# A nanobody against a bacterial thioesterase superfamily protein

An arginine on a β-strand, within reach of both the backbone and the side chains of the nanobody's CDR3 loop, was the most distinctive residue of this site. The target was a thioesterase superfamily protein from Alphaproteobacteria. All structures and binding effects here were computed rather than measured, and could be mistaken.

Target sequence: MTLDEANEVLRERFAPWIQDLRLAIEAIHDGRVRMRLPNSPHIARTGGMICGQALMATADTAMVFAVASRFGGFREMATVTQNTSFLRAARAGDLIAEIRILKAGRTLVFGEATMTVEGEDEPAAHATMTYAIAPAKA

Starting nanobody: QVQLVESGGGLVQPGGSLRLSCVDSRSILRDYNANWYRQAPGKERELVAALMVDGDPYYADSVKGRFTISRDNAKNTVYLQMRDLKPEDTAVYYCNLYNIDDFKSLPWGQGTQVTVSS

Predicted starting complex, target first:
């Protein structure tokens, strides 16, 4: 999957409110994704921090592309679990989500997201995720 | 410590061309994805073009067909060829090297100013 193909899908194939996040994929390769969530007023809560819903949506969206990049294309898939820990306030910059697949089985894929405000060393959030994918044949 | 040095910016008329360069002093370019970002005054930094290690390019919609990213690994240099420049392209342009395998990027350079005006 090329970076251009991935970003085209991101702009066209997700719910309008996900598109309103203006997410961008900056790198994608074999089960790894770097995704940017622009910091903007419409996703800020009181105090100017990025709301947790935007962080969870970013991780979930990025995992879709991590799976597609590992399998050479999109499959029918469904999130089974996401467990997200919110570790510190995400202020003063864009959020960088870095996703990697931990294990890709025939029907289950396990992944991890680390979400860090650009320029900071410590993560703002961390998630583990499990996705179910459709088998290649019926 | 690795330093990235951007150059090639300047003042140009609308419709003009510039070629930006980014030099990696540590000669590690072949192992990194290369990116060009830009930041106009009062705006957020945005990704303009990317070139994956395998040569897969990406361009923002606002620059498709006008900008071309390339690399020369022997010279440890990344280029951004900009054609048909518009006032909206006015910004400081930054290059960035990013390794997707360990999620590490090099420190930002100082950038190079591009100004498009009549």
């Amino acid at each position: 999957m090329t970076l251009d193909e991935a970003n085209e899908v991101l702009r066209e194939r997700f719910a309008p409110w996900i598109q309103d996040l203006r997410l961008a994929i900056e790198a994608i390769h074999d089960g790894r994704v770097r995704m940017r969530l622009p910091n903007s007023p419409h996703i800020a809560r009181t105090g100017g921090m990025i709301c947790g819903q935007a962080l969870m949506a970013t991780a979930d969206t990025a995992m879709v592309f991590a799976v597609a990049s590992r399998f050479g294309g999109f499959r029918e898939m469904a999130t089974v679990t996401q467990n997200t820990s919110f570790l510190r306030a995400a202020r003063a910059g864009d959020l960088i989500a870095e996703i990697r697949i931990l294990k890709a089985g025939r029907t289950l894929v396990f992944g991890e997201a680390t979400m860090t405000v650009e320029g900071e060393d410590e993560p703002a959030a961390h998630a583990t995720m499990t996705y179910a994918i459709a088998p290649a044949k019926a | 410590q690795v330093q990235l040095v951007e150059s090639g910016g300047g003042l140009v008329q609308p419709g003009g061309s510039l070629r930006l360069s980014c030099v990696d002093s540590r000669s590690i370019l072949r192992d990194y994805n290369a990116n060009w970002y830009r930041q106009a005054p009062g705006k957020e930094r945005e990704l303009v073009a990317a070139l994956m290690v395998d040569g897969d390019p990406y361009y923002a919609d606002s620059v498709k067909g006008r900008f071309t990213i390339s690399r020369d690994n022997a010279k440890n240099t990344v280029y951004l060829q900009m054609r048909d420049l518009k006032p909206e392209d006015t910004a400081v342009y930054y290059c960035n090297l990013y390794n997707i395998d360990d999620f590490k990027s090099l420190p930002w350079g100082q950038g190079t100013q591009v100004t498009v005006s009549s």

Numbering runs sequentially along each chain and follows no antibody scheme. That arginine, the target's Arg32, lay on a sheet with Ala27, Arg34 and Glu98, beside a helix bearing Leu3, Asp4 and Arg11. The binder's CDR3 covered the sheet, CDR2 met the helix, and framework residues added polar contacts. Each step mutated the parent sequence, the best design up to that point.

## R30K+D101E+D102R

Relative to the starting design, R30K+D101E+D102R was predicted to bind better. The binder's Asp101 had made only a backbone hydrogen bond to the target's Arg32. Glu101, one carbon longer, kept that bond and added a salt bridge, while binder Ile100 lost touch with target Val33. Positions 30 and 102 made no steady contact before or after. The salt bridge was the likeliest cause, though it was not isolated. This variant became the parent sequence.

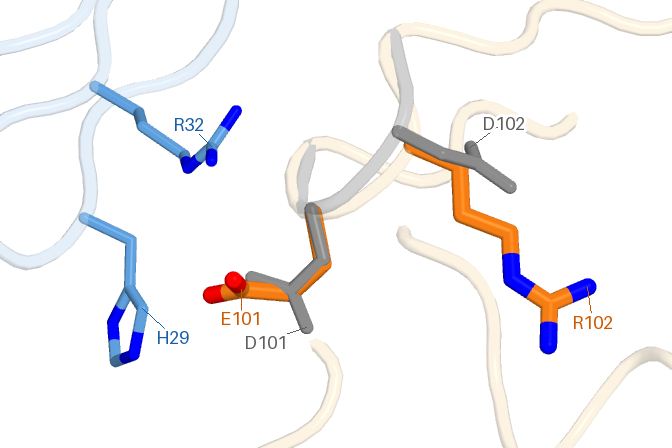
D101E and D102R near the target's His29 and Arg32, with old side chains gray, new ones orange and target residues blue. Here and below, any dashes link polar atoms that lie close in one sampled model; the text goes by what most predictions agree on, which may be fewer bonds.

## A50F+Y98Q+S105W

The predicted affinity conferred by A50F+Y98Q+S105W trailed far behind the parent's. The binder's Tyr98 had rested against the target's Ala27 and Arg34 and hydrogen-bonded to its Glu98. Binder Ala50 and Ser105 had only grazed target Leu3 and Arg34, respectively. The variant had no reliable pose, so losing the tyrosine and crowding by two new rings both remained possible causes.

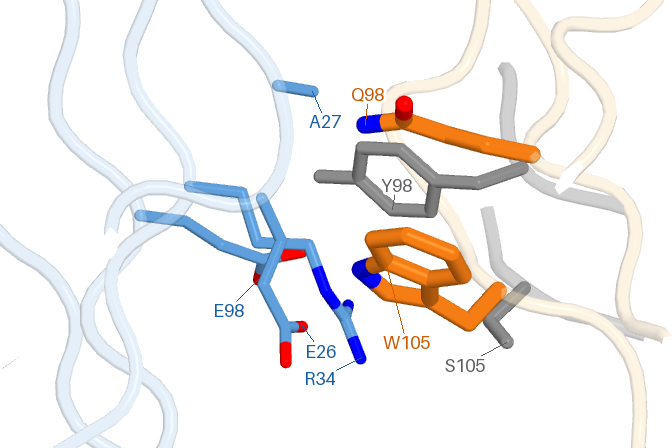
Y98Q and S105W, overlaid on the parent's pose, with target Glu26, Ala27, Arg34 and Glu98.

## D56T+Y98D+F103K

The D56T+Y98D+F103K form was predicted to grip the target far less tightly, and could not be placed with confidence. Binder Asp56 had touched target Thr2, and binder Phe103 had lain against target Arg32, Glu98 and Arg100. Two CDR3 rings gave way to charges that may have been repelled: aspartate near the target's Glu98, and lysine between its arginines.

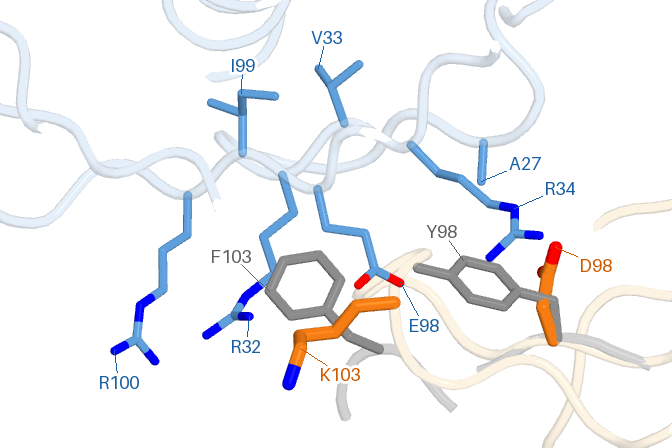
F103K and Y98D, overlaid on the parent's pose, with target Ala27, Arg32, Arg34, Glu98 and Arg100.

## I100L

Relative to the parent sequence, I100L was expected to bind about the same. The binder's Ile100 had nestled against the target's Ala27, Ile28, His29 and Arg32. Leucine kept these neighbors and also reached Val33. The patch seemed to accept either hydrophobic isomer, and the parent was retained.

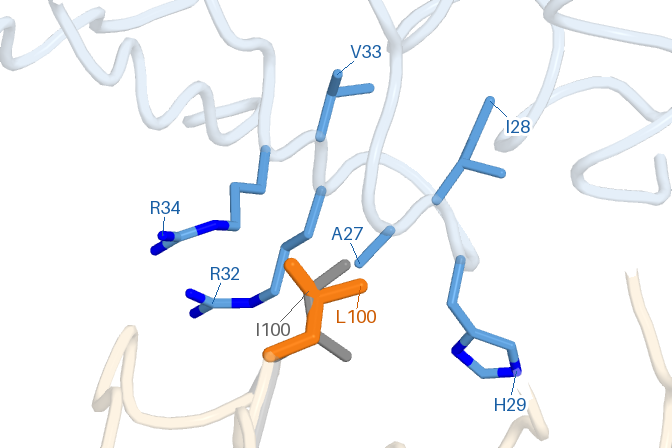
I100L beside target Ala27, Ile28, His29, Arg32 and Val33.

## Y58R+Y98Q+I100L

The computed affinity of Y58R+Y98Q+I100L fell far short of the parent's, and no dependable pose emerged. Leu100 had been harmless alone, which pointed to the binder's two tyrosines. Tyr58 had covered Leu3 and Asp4 on the target's helix, while Tyr98 had bonded to the target's Glu98. Their separate contributions could not be told apart.

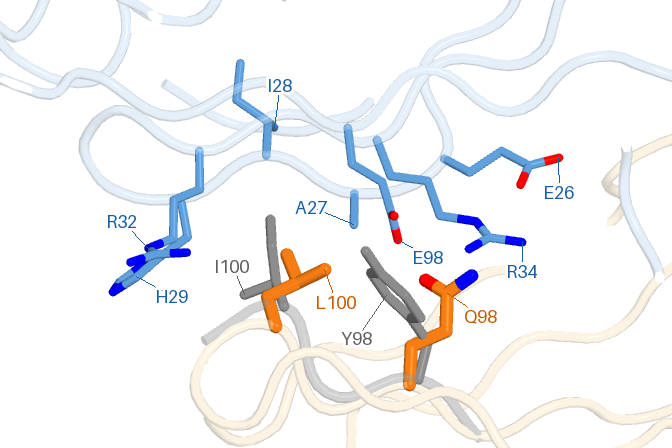
I100L and Y98Q, overlaid on the parent's pose, with target Ala27, His29, Arg32, Arg34 and Glu98.

## A50D+Y58I+I100K

The A50D+Y58I+I100K form was expected to hold the target much more loosely. Its placement was uncertain, leaving only the old contacts as a guide. Asp50 would have put a charge near the target's greasy Leu3, Ile58 removed a ring from the same helix, and Lys100 would have brought positive charge toward the target's Arg32. Any of these could have hurt.

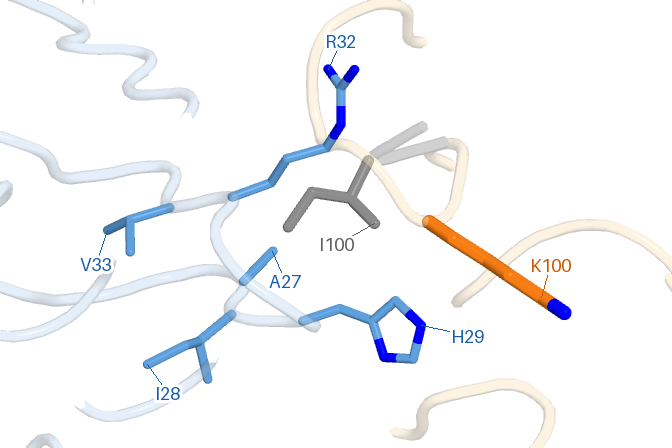
I100K, overlaid on the parent's pose, with target Ala27, Ile28, His29 and Arg32.

## M52F+I100V+S105K

Compared with the parent, M52F+I100V+S105K was predicted to bind far worse, again without a trustworthy pose. Binder Met52 had brushed target Leu3, and binder Ser105 had brushed target Arg34. Phenylalanine may have been too rigid, valine too short for the patch Ile100 had filled, or lysine repelled by Arg34.

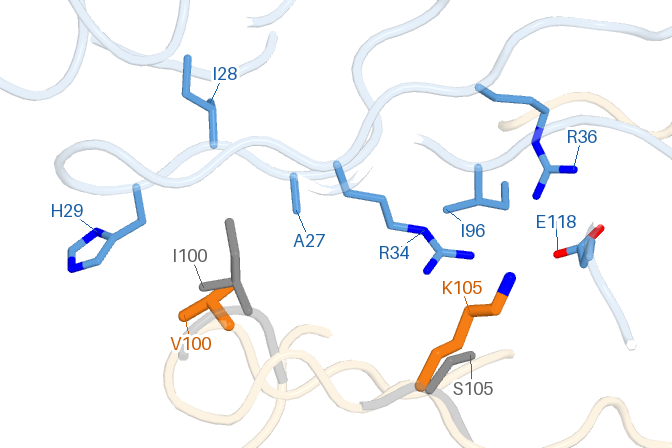
I100V and S105K, overlaid on the parent's pose, with target Ala27, Ile28, His29, Arg34 and Arg36.

## D54N

The predicted affinity conferred by D54N exceeded that of the parent. The mutation removed a negative charge from CDR2, but neither residue made steady contact with the target, so the contacts did not explain the gain. Asn54 was carried forward into the new parent sequence.

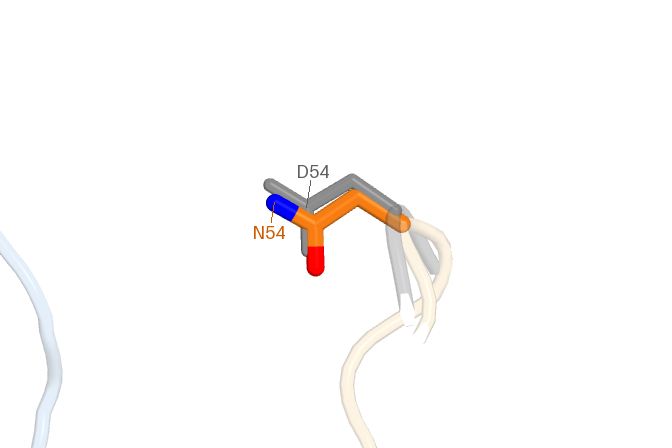
D54N, with no target residue close enough to be drawn.

## Y98F

The Y98F form was modelled as gripping the target far less tightly. Phenylalanine retained the ring that had lain on the target's Ala27 and Arg34, and lacked only the hydroxyl that had bonded to its Glu98. Even so, no credible pose remained. This suggested that the hydrogen bond anchored CDR3, and that losing Tyr98 could have sufficed to spoil the earlier combinations that replaced it.

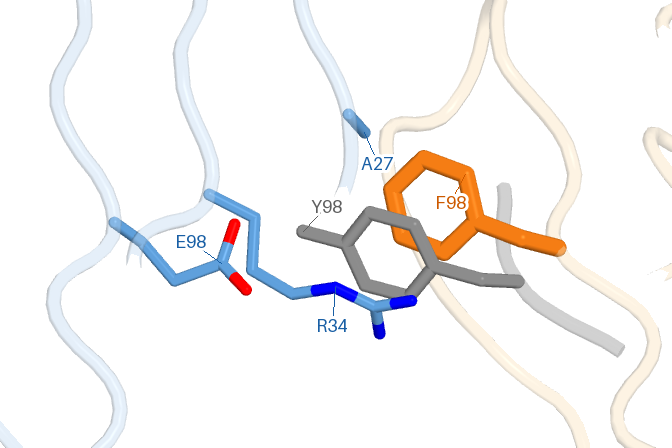
Y98F beside target Ala27, Arg34 and Glu98.

## A34S+I100L+L106V

Relative to the parent, A34S+I100L+L106V was computed to bind better. Binder Leu100 again added target Val33 to isoleucine's contacts, while positions 34 in CDR1 and 106 in CDR3 had no lasting target contact in either form. Since I100L alone had been neutral in an earlier parent, the other mutations may have helped indirectly, perhaps through loop shape. All three entered the parent sequence.

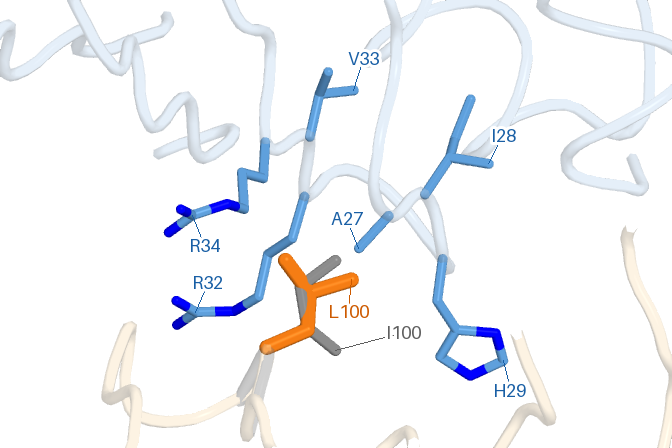
I100L with target Ala27, Ile28, His29, Arg32 and Val33.

## M52R

The computed affinity conferred by M52R lagged far behind the parent's. The binder's Met52 had by now settled against the target's Leu3. Arginine gave up that contact and only skimmed target Ile28 and His29. Binder Glu44 also lost its salt bridge to target Arg22, and binder Leu100 lost target Val33. A charged side chain apparently suited this hydrophobic spot poorly and disturbed the wider fit.

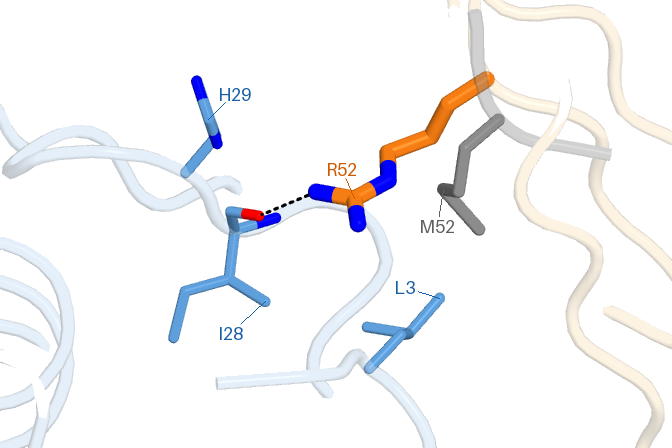
M52R near target Leu3, Ile28 and His29.

## M52F+L100I+E101D

The M52F+L100I+E101D form was predicted to grip much less tightly. Binder Phe52 still met target Leu3, but Ile100 no longer reached target Val33, and Asp101 kept only the backbone bond to target Arg32. Because the isomers at position 100 had earlier been about equivalent, the lost salt bridge or the stiffer residue at 52 seemed likelier causes. Neither was tested alone.

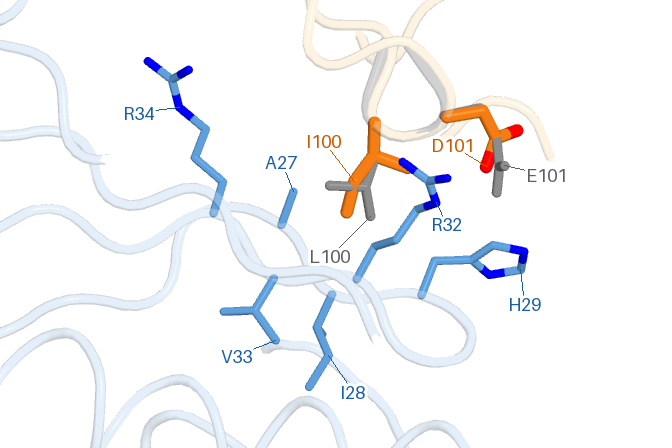
L100I and E101D with target Ala27, Ile28, His29, Arg32 and Val33.

## F103L

Against the parent sequence, F103L was expected to bind far worse. The binder's Phe103 had spanned the target's Arg32, Glu98 and Arg100, whereas leucine touched only Glu98. Farther away, binder Glu44 left target Pro38, and binder Asp61 moved away from the like-charged target Asp4. A flat ring can lie along arginine side chains and attract their positive charge, which may be why hydrophobicity alone fell short.

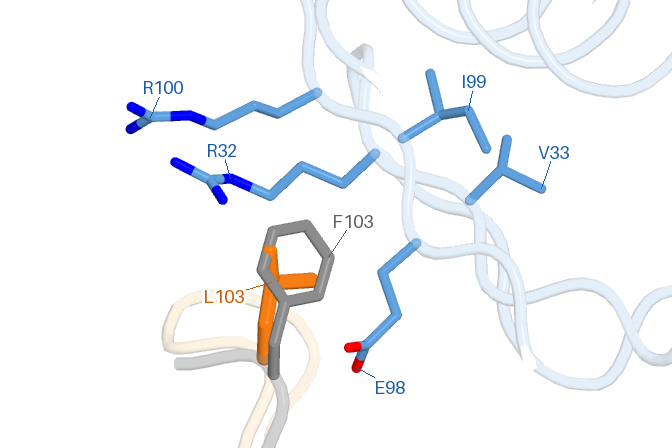
F103L beside target Arg32, Glu98 and Arg100.

## Y58L+E101G+F103P

The expected affinity of Y58L+E101G+F103P was far below the parent's, and its pose was unresolved. The mutations removed the ring over the target's Leu3 and Asp4, the carboxylate paired with its Arg32, and the ring between its Arg32 and Arg100. Glycine and proline may also have reshaped CDR3, so no single cause could be assigned.

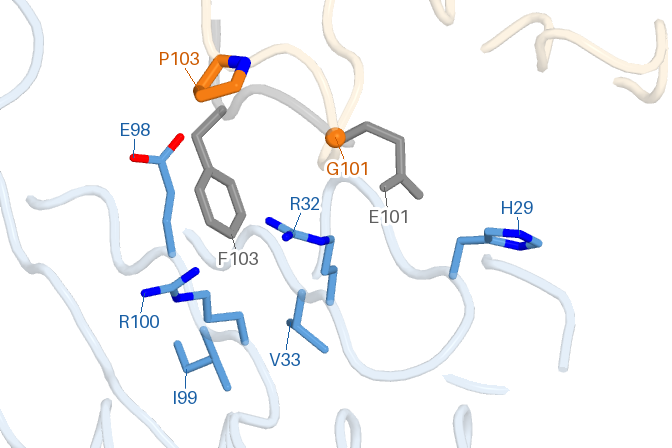
F103P and E101G, overlaid on the parent's pose, with target His29, Arg32, Glu98 and Arg100.

## Y98R

The Y98R form was computed to hold the target far more weakly, with no convincing pose. Arginine could in principle have paired with the target's Glu98, but it would have sat beside the target's Arg34 and lacked tyrosine's ring over Ala27. Together with Y98F, this suggested that the position needed both the ring and its hydroxyl.

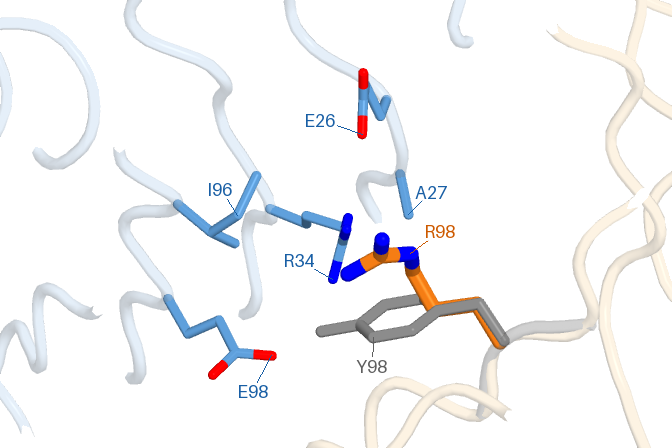
Y98R, overlaid on the parent's pose, with target Glu26, Ala27, Arg34 and Glu98.

## The resulting design

The best design carried R30K+A34S+D54N+I100L+D101E+D102R+L106V. It was predicted to bind far better than the starting nanobody, with a confidently modelled interface.

Final sequence: QVQLVESGGGLVQPGGSLRLSCVDSRSILKDYNSNWYRQAPGKERELVAALMVNGDPYYADSVKGRFTISRDNAKNTVYLQMRDLKPEDTAVYYCNLYNLERFKSVPWGQGTQVTVSS

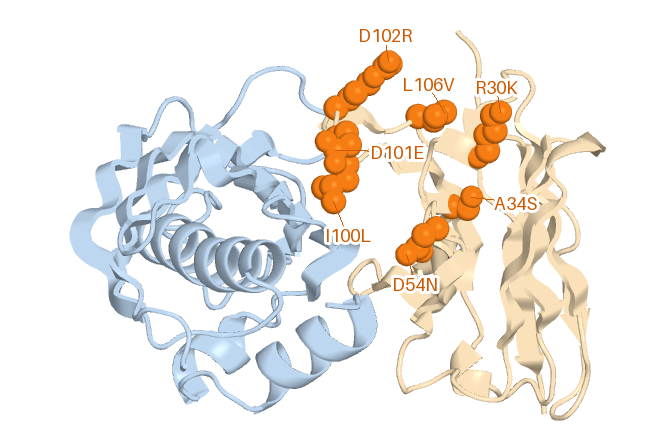
The final complex, with the target pale blue, the binder pale orange and side chains that differ from the start as orange spheres.

## What this target wants from a binder

The predictions favored a CDR3 built on two aromatic residues: tyrosine at binder position 98, bonded to the target's Glu98, and phenylalanine at 103, between the target's Arg32 and Arg100. Between them, position 100 suited leucine or isoleucine against the target's Ala27 to His29. Position 101 appeared to suit glutamate, long enough to pair with the target's Arg32.

On the helix, the models favored binder Met52 against Leu3. Binder Tyr58 also looked worth keeping, though it was never mutated alone. The framework contacts went untested: binder Tyr37 and Leu47 with target Glu26, Glu44 with Arg22, Asp61 with Arg11, Lys64 with Asp4, and Trp108 with Glu118.

The predictions argued most clearly against replacing binder Tyr98, even with phenylalanine, against leucine at 103, and against arginine at 52. Bulky or charged residues at 50 and 105 appeared only in unfavorable combinations, so the case against them was weaker. Every predicted gain came from modest substitutions that left the aromatic contacts intact.